# Side-chain swaps in a minibinder for a DUF1857 protein

The target is a DUF1857 domain-containing protein from Burkholderiaceae.

Target sequence: MLELTHTLPVNRVNHPELTLEQLWSGLMLRVIEPTLFTVGLDRADILTQTNEGCRRALHFGEHVVHDTVTLVKHHRIEFVTDPTDNAPSGRLLIEVEGEVGDALKLTFSYATEFPEASNDEERGLLEMIKSAYMAADEDTIRIIREHALMVRH

Starting minibinder: MSIEELIEFLKNMDPDDPKFFFLLIVFAIYVRANGYEMDDRGRIKSADGDEEYDLDIRRRRKRR

The predicted pose of the binder on its target:
């Protein structure tokens, strides 16, 4: 099992400030329009949707990955990905922390069914995966902030 | 691992390995964070254009 947890601030000095509502709206955008966020993703079909989550089909060219999204408004979103012939199962939990703009943070927690490393090459591969997860999380915050600015005014 | 070592690993990986597609997507994210761009065909270019690599991803060519 490959696991990673890290926390990123949402608001930074000399950058546009996001409210909790803007942050949550951006997180919902990642759920409904994930093509704006996820590298290689061509289309997302929302198969079911309630106030508490949805089921999605994610199309990466000919590859289709299904996930189940569960959420608690303003607090957390969990993505549980079904395994396929070409992708392992995984979980991502995003937790919103803080009540004031300066204190808003996102904690990202990953669990991916991936083999334990048995040599230096495989360890390097796991480090690449973790680095990619962290970079994707930085991108998520950046895209949310860019979207919030586009609708400002 | 260097980007060249990762490329060599992926090129030598069995394309029918159940982890291969996942690793391609994750690798695309990784190289972009390191100043490279990867297209849907596995072509990789540095931002300044000085470096170029090719993964030869036949299973990824928009499946056509």
């Amino acid at each position: 099992m490959l696991e990673l947890t890290h926390t990123l601030p949402v608001n930074r000095v000399n950058h546009p400030e996001l409210t909790l509502e803007q942050l949550w709206s951006g997180l919902m955008l990642r759920v409904i329009e994930p093509t704006l966020f996820t590298v290689g993703l061509d289309r997302a079909d929302i198969l079911t949707q309630t106030n508490e989550g949805c089921r999605r089909a994610l199309h990466f060219g000919e590859h289709v990955v299904h996930d189940t999204v569960t959420l608690v408004k303003h607090h957390r979103i969990e993505f549980v990905t079904d395994p396929t012939d070409n992708a392992p199962s995984g979980r991502l939990l995003i937790e919103v922390e803080g009540e004031v703009g300066d204190a808003l943070k996102l904690t990202f927690s990953y669990a991916t069914e991936f083999p334990e490393a048995s040599n230096d090459e495989e360890r390097g591969l796991l480090e690449m995966i973790k680095s990619a997860y962290m970079a994707a999380d930085e991108d998520t915050i950046r895209i949310i902030r860019e979207h919030a600015l586009m609708v400002r005014h | 691992m260097s980007i060249e070592e990762l490329i060599e690993f992926l090129k030598n990986m069995d394309p029918d390995d159940p982890k291969f597609f996942f690793l391609l997507i994750v690798f695309a994210i990784y190289v972009r964070a390191n100043g490279y761009e990867m297209d849907d065909r596995g072509r990789i270019k540095s931002a300044d254009g000085d470096e170029e690599y090719d993964l030869d991803i036949r299973r990824r060519r928009k499946r056509r």

Every structure and binding effect described here comes from computation, not from measurement.

## Trial 1

The binder swaps F9Y, Y30F and R63A leave predicted binding about the same. Tyr9, in the first helix, still lies against the target's Glu121 and Leu125. Phe30, in the second, keeps the target's Met128 and Ser131, suggesting that the old hydroxyl is dispensable. Binder Arg32 loses its salt bridge to target Asp139. The starting design remains the reference, the design to beat.

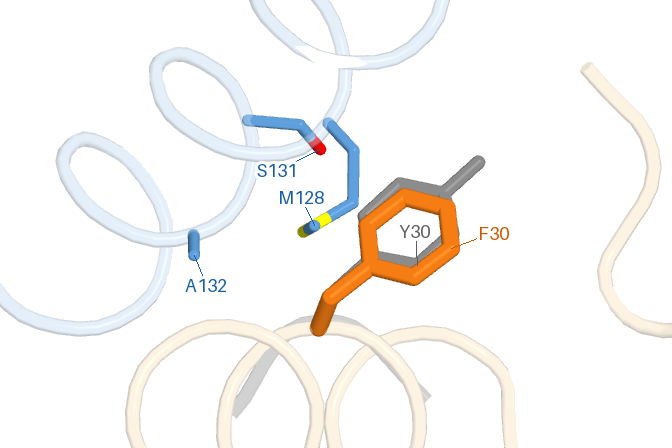
Y30F beside target Met128, Ser131 and Ala132, with the old side chain gray, the new one orange and target residues blue. These views use one predicted model apiece and draw its polar contacts as dashes; only those that persist from model to model count as bonds in the text.

## Trial 2

With L6V, F9Y and Y30F, the design ranks about level with the reference, which stays. Valine is shorter than leucine but still reaches the target's Met128, and both rings hold their contacts. The binder's Arg32 salt bridge disappears again, at no evident net cost.

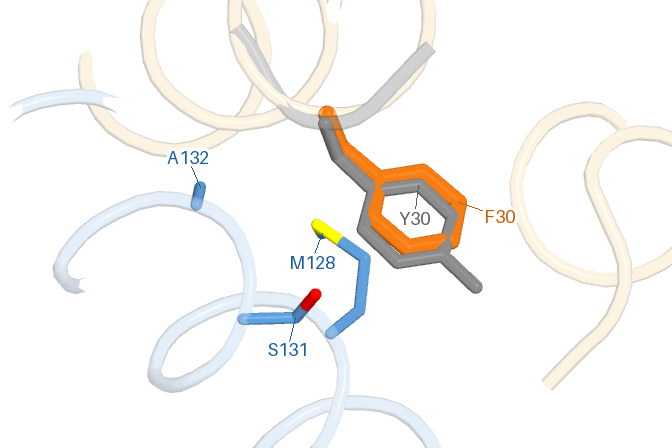
Y30F with target Met128, Ser131 and Ala132.

## Trial 3

L6V, L23D, R59L and K62R are predicted to impair binding severely, and the binder can no longer be placed reliably. Its Leu23, in the second helix, sat among the target's Phe114, Leu125 and Ile129. Burying a carboxylate in that oily patch is the likeliest problem, since Val6 was tolerated before and positions 59 and 62 had no lasting target contact.

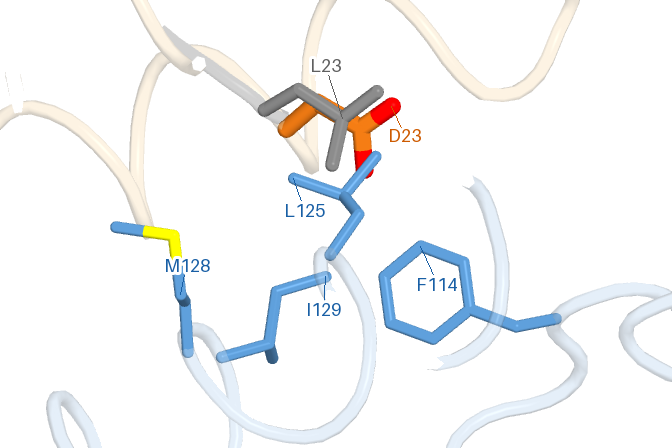
L23D with target Phe114, Leu125, Met128 and Ile129.

## Trial 4

Combining F9R, K19S, F21N and R32F gives a far poorer predicted binder, with no dependable docking arrangement. The binder gives up two rings, including Phe21, which met the target's Phe60, His63 and Asn86. It also loses the lysine beside target Phe114 and Pro115, and the charge paired with Asp139. Any of these could contribute.

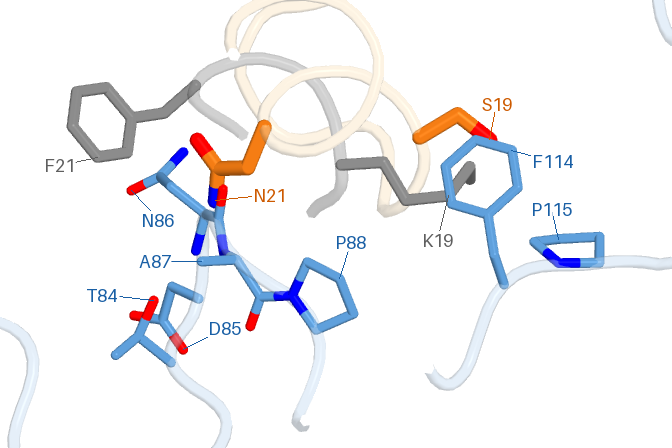
F21N and K19S, overlaid on the reference pose, near target Asn86, Phe114 and Pro115.

## Trial 5

The set L6A, F20L, F27Y and R63Q ranks much worse. Ala6 only grazes the target's Met128, which leucine and valine both covered, so it may be too small. The other three positions had only faint target contacts, though swaps there could disturb the binder's own fold.

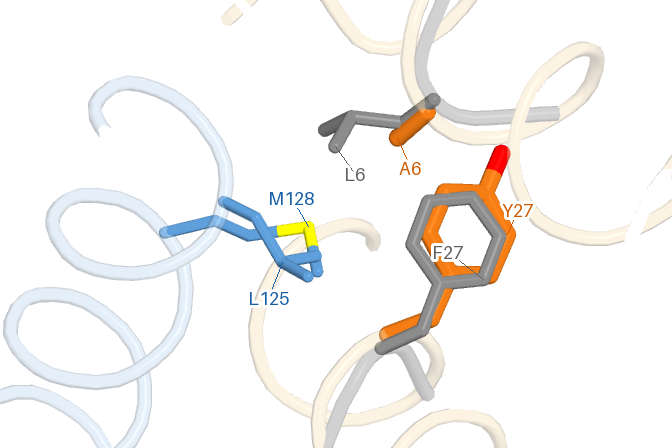
L6A and F27Y near target Leu125 and Met128.

## Trial 6

D17R, I25L and Y30D are predicted to destabilize the complex greatly, leaving its geometry uncertain. Asp30 puts a short, charged group where a ring covered the target's Met128, a plausible penalty. But Leu25 also reshapes the side chain that met target Phe60, and Arg17 reverses a charge near target Asp85, so the cause is unresolved.

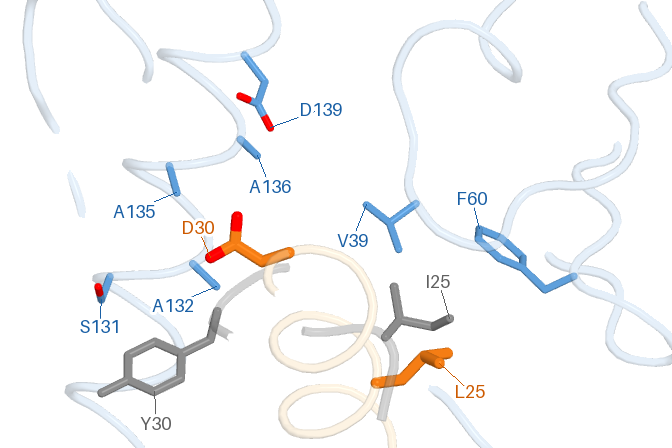
Y30D and I25L, overlaid on the reference pose, near target Phe60, Ser131 and Ala132.

## Trial 7

A much poorer predicted binder results from L23R, A28V and I29L, and no trustworthy pose emerges. Arginine brings charge to the hydrophobic site of binder Leu23, which probably suits it no better than aspartate. The other swaps change bulk and branching near the target's Val39 and could add strain.

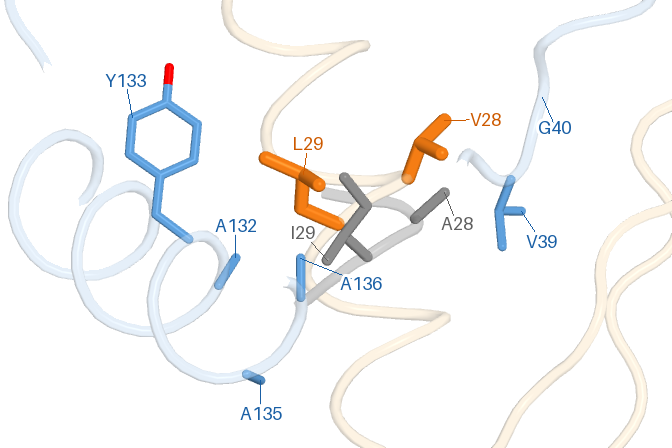
I29L and A28V near target Val39, Ala132 and Ala136.

## Trial 8

K19N, F21L and V26P together rank far below the reference. Leu21 keeps the ring's partners, and Asn19 retains the target's Phe114. Pro26 still touches target Ile129 but loses Met128, and the binder's Arg32 salt bridge goes too. Proline lacks the backbone NH needed within a helix, so distortion of the second helix is a reasonable suspicion.

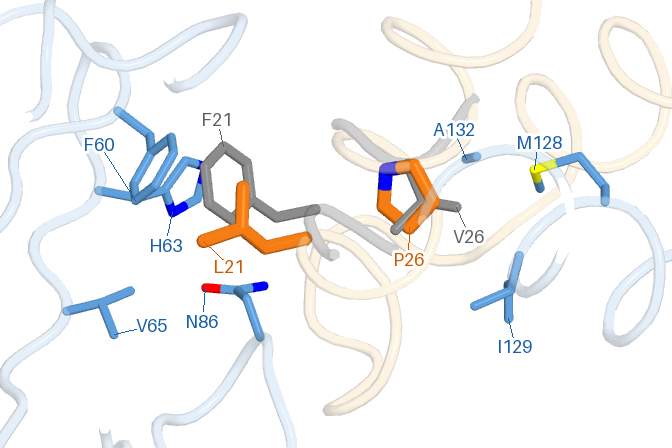
F21L and V26P with target Phe60, His63, Met128 and Ile129.

## Trial 9

Predicted binding is heavily impaired by F22E, L23I and R59P, with no clear placement for the binder. Its Phe22 nestled among the target's Ala87, Pro88, Thr112, Phe114 and Ile129. Glutamate would bring an unpaired charge into this largely nonpolar pocket. Altered branching at 23 and a proline in the third helix may compound the damage.

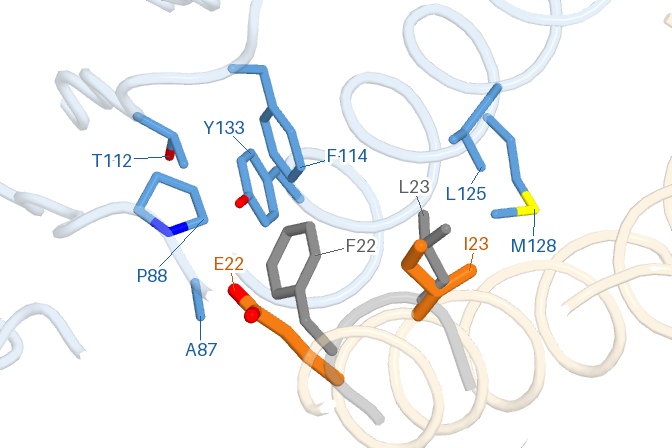
F22E and L23I with target Pro88, Thr112, Phe114 and Leu125.

## Trial 10

The variant carrying F22M, L23R and R63Q also ranks far worse, and its pose is unreliable. Methionine is hydrophobic but lacks the flat face that binder Phe22 offered the pocket. Because Arg23 again places charge by the target's Leu125 and Ile129, methionine cannot be judged separately.

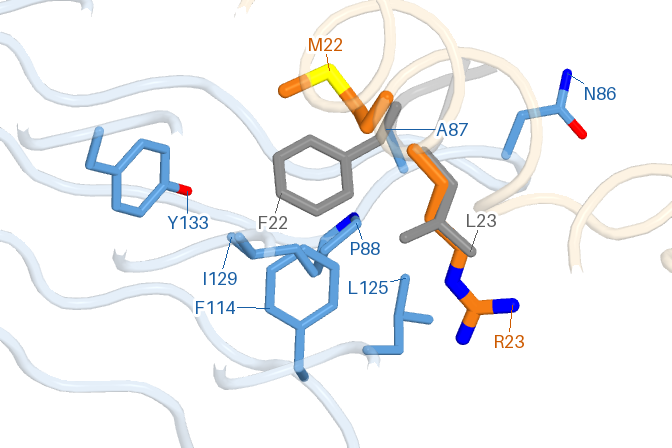
F22M and L23R with target Pro88, Phe114, Leu125 and Ile129.

## Trial 11

F9Y, F21L and K62A make little difference to predicted binding, so the reference stands. Leu21 lets go of the target's Phe60 but keeps His63 and Asn86, adding a backbone hydrogen bond to the latter. Binder Phe22 picks up target Tyr133. Position 21 apparently does not require a ring.

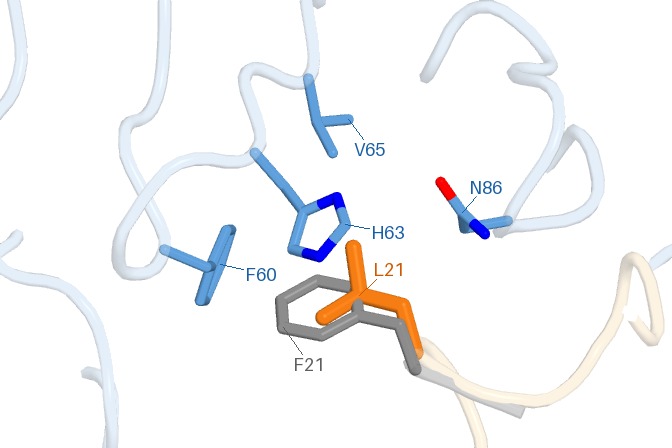
F21L beside target Phe60, His63 and Asn86.

## Trial 12

Introducing F9M, P18L, F21T and R32A is predicted to destabilize the complex sharply, and the docking becomes doubtful. The binder's Pro18 made a backbone hydrogen bond with target Ala87, and leucine may loosen the loop that presents it. Thr21 also offers much less nonpolar surface than phenylalanine or leucine. The ring at 9 and the charge at 32 vanish too, so blame is hard to assign.

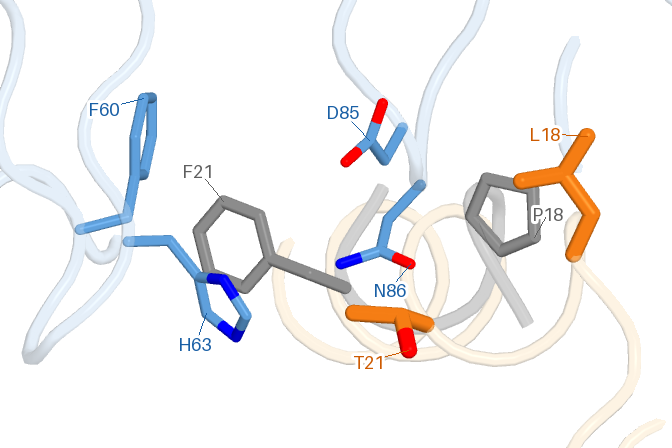
F21T and P18L near target Phe60, His63, Asp85 and Asn86.

## Trial 13

F21T, F22L, L23W and Y30V yield a far poorer predicted binder without a credible pose. Three rings on the binder's second helix become smaller side chains, while bulky tryptophan enters the space by target Phe114, Leu125 and Ile129. The set stays mostly hydrophobic, which suggests that shape matters as well.

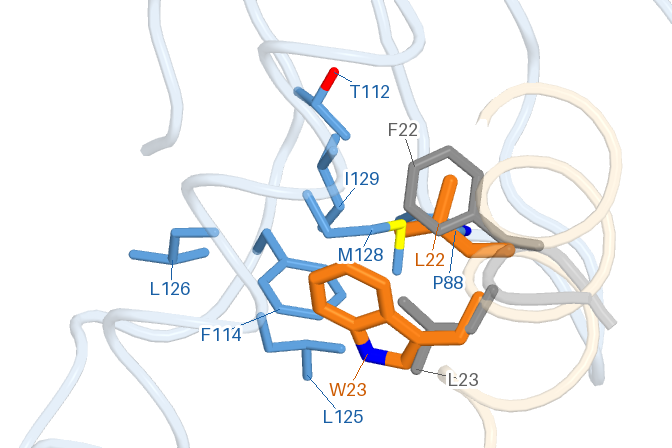
F22L and L23W, overlaid on the reference pose, with target Pro88, Phe114, Leu125 and Ile129.

## Trial 14

K19N, Y30F, A47D and R61K are predicted to improve binding, and all four enter the new reference. Asn19 keeps the target's Phe114 but releases Pro115, Phe30 preserves the tyrosine's contacts, and binder Phe22 gains target Tyr133. Positions 47 and 61 make no persistent target contact. The Tyr133 contact also appeared in trial 11 without benefit, so the contacts do not really explain the gain.

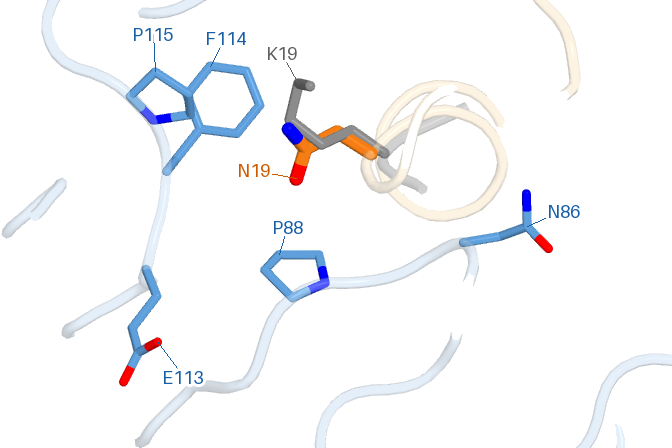
K19N near target Pro88, Phe114 and Pro115.

## Trial 15

Against the updated reference, D17E, N19L, F21N and F30M rank much worse, with the binder's position left in doubt. Asn21 again sets a small polar group where a ring met the target's Phe60 and His63, and Met30 removes the ring over target Met128. Either is a plausible cause, though the swaps at 17 and 19 cannot be cleared.

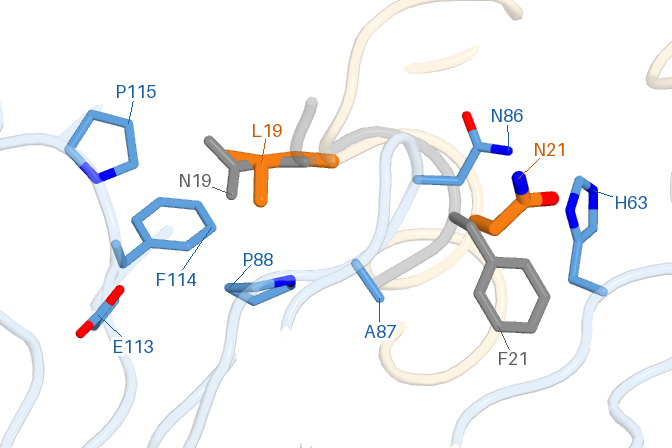
N19L and F21N near target His63, Asn86 and Phe114.

## Trial 16

L6M, P18L, V26M and F30L are predicted to weaken binding drastically, and no convincing complex forms. Binder positions 6, 26 and 30 all touched the target's Met128, so reshaping them together may spoil the fit despite their hydrophobicity. The loop proline is also lost, as in trial 12.

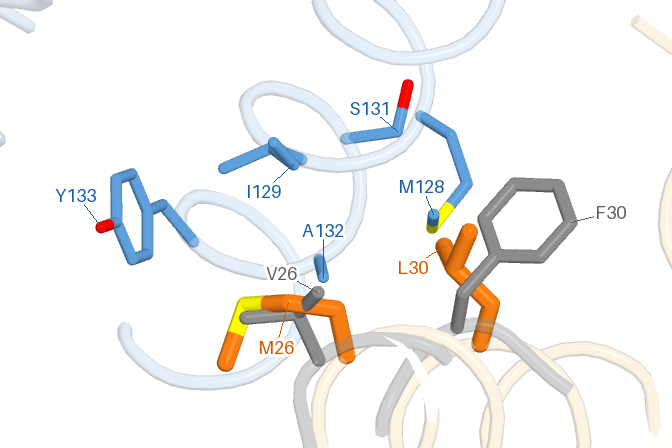
V26M and F30L with target Met128, Ile129 and Ser131.

## Trial 17

F9Y, V26Q and D50K produce a better predicted binder, which becomes the reference with all three swaps. Gln26 keeps the target's Ile129 and trades Met128 for Tyr133, where a longer side chain with a polar tip may suit the tyrosine. Tyr9 retains its contacts, and Lys50 has no regular target partner.

The gain comes even though binder Phe21 and Phe22 lose their backbone hydrogen bonds to target Asn86, and Phe22 leaves Ala87. Gln26 is an appealing explanation, but it is never tested alone.

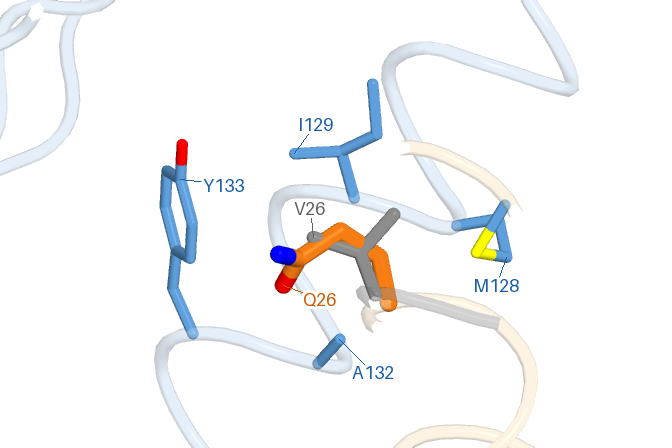
V26Q with target Met128, Ile129 and Tyr133.

## Trial 18

Adding F21L, I29T and K45R leaves the ranking essentially unchanged, and none is kept. Leu21 holds the target's Phe60 and His63, with binder Ile25 now touching Phe60 too. Thr29, branched like isoleucine but smaller, keeps target Ala132 and exchanges Val39 for Ala136. Arg45 forms no sustained target contact.

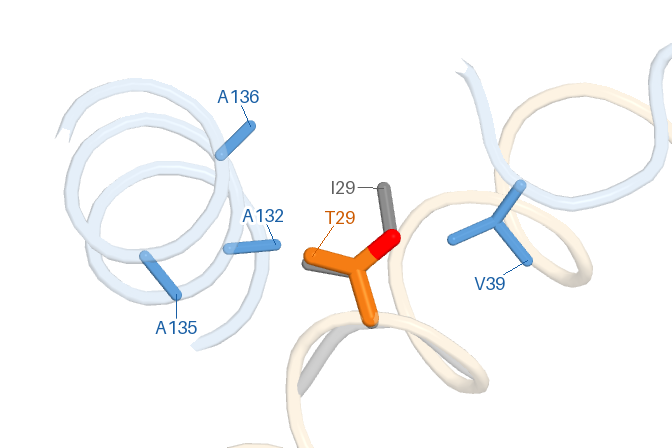
I29T near target Val39, Ala132 and Ala136.

## What this target wants from a binder

The best design is the one from trial 17. It carries F9Y, K19N, V26Q, Y30F, A47D, D50K and R61K, ranks better than the start and has a confidently modelled interface.

Final sequence: MSIEELIEYLKNMDPDDPNFFFLLIQFAIFVRANGYEMDDRGRIKSDDGKEEYDLDIRRRKKRR

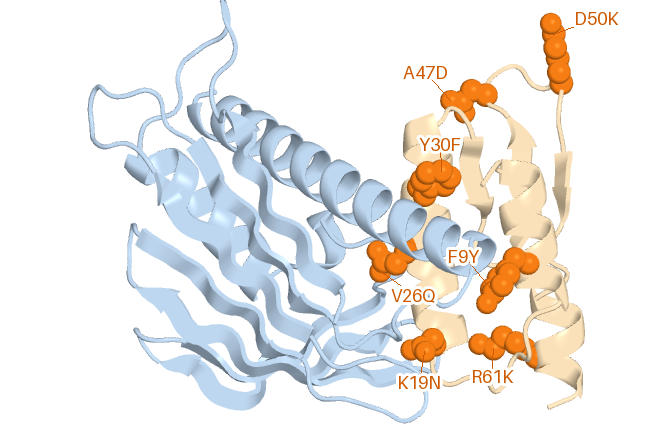
The final complex, with the target pale blue, the binder pale orange and side chains that differ from the start as orange spheres.

The predictions favor a hydrophobic core on the binder's second helix. Phe22 fills the pocket lined by target Pro88, Thr112, Phe114, Ile129 and Tyr133, and Leu23 adjoins it. Every variant changing either ranks far worse, though always with other swaps present. Position 21 takes phenylalanine or leucine by the target's Phe60 and His63, and position 30 favors a ring over its Met128.

Around that core, the binder accepts leucine or valine at 6, phenylalanine or tyrosine at 9, lysine or asparagine at 19, and isoleucine or threonine at 29. Glutamine suits 26 in the best design, so some polarity fits beside target Tyr133. Binder Arg32 pairs with target Asp139, but it also lies near the like-charged Arg142, and the bridge can lapse without an evident net penalty.

As far as these combined swaps can show, the predictions argue against charge at binder positions 22, 23 and 30, small polar residues at 21, alanine at 6, proline within the second helix and replacing Pro18. Even hydrophobic replacements appear to need the right shape.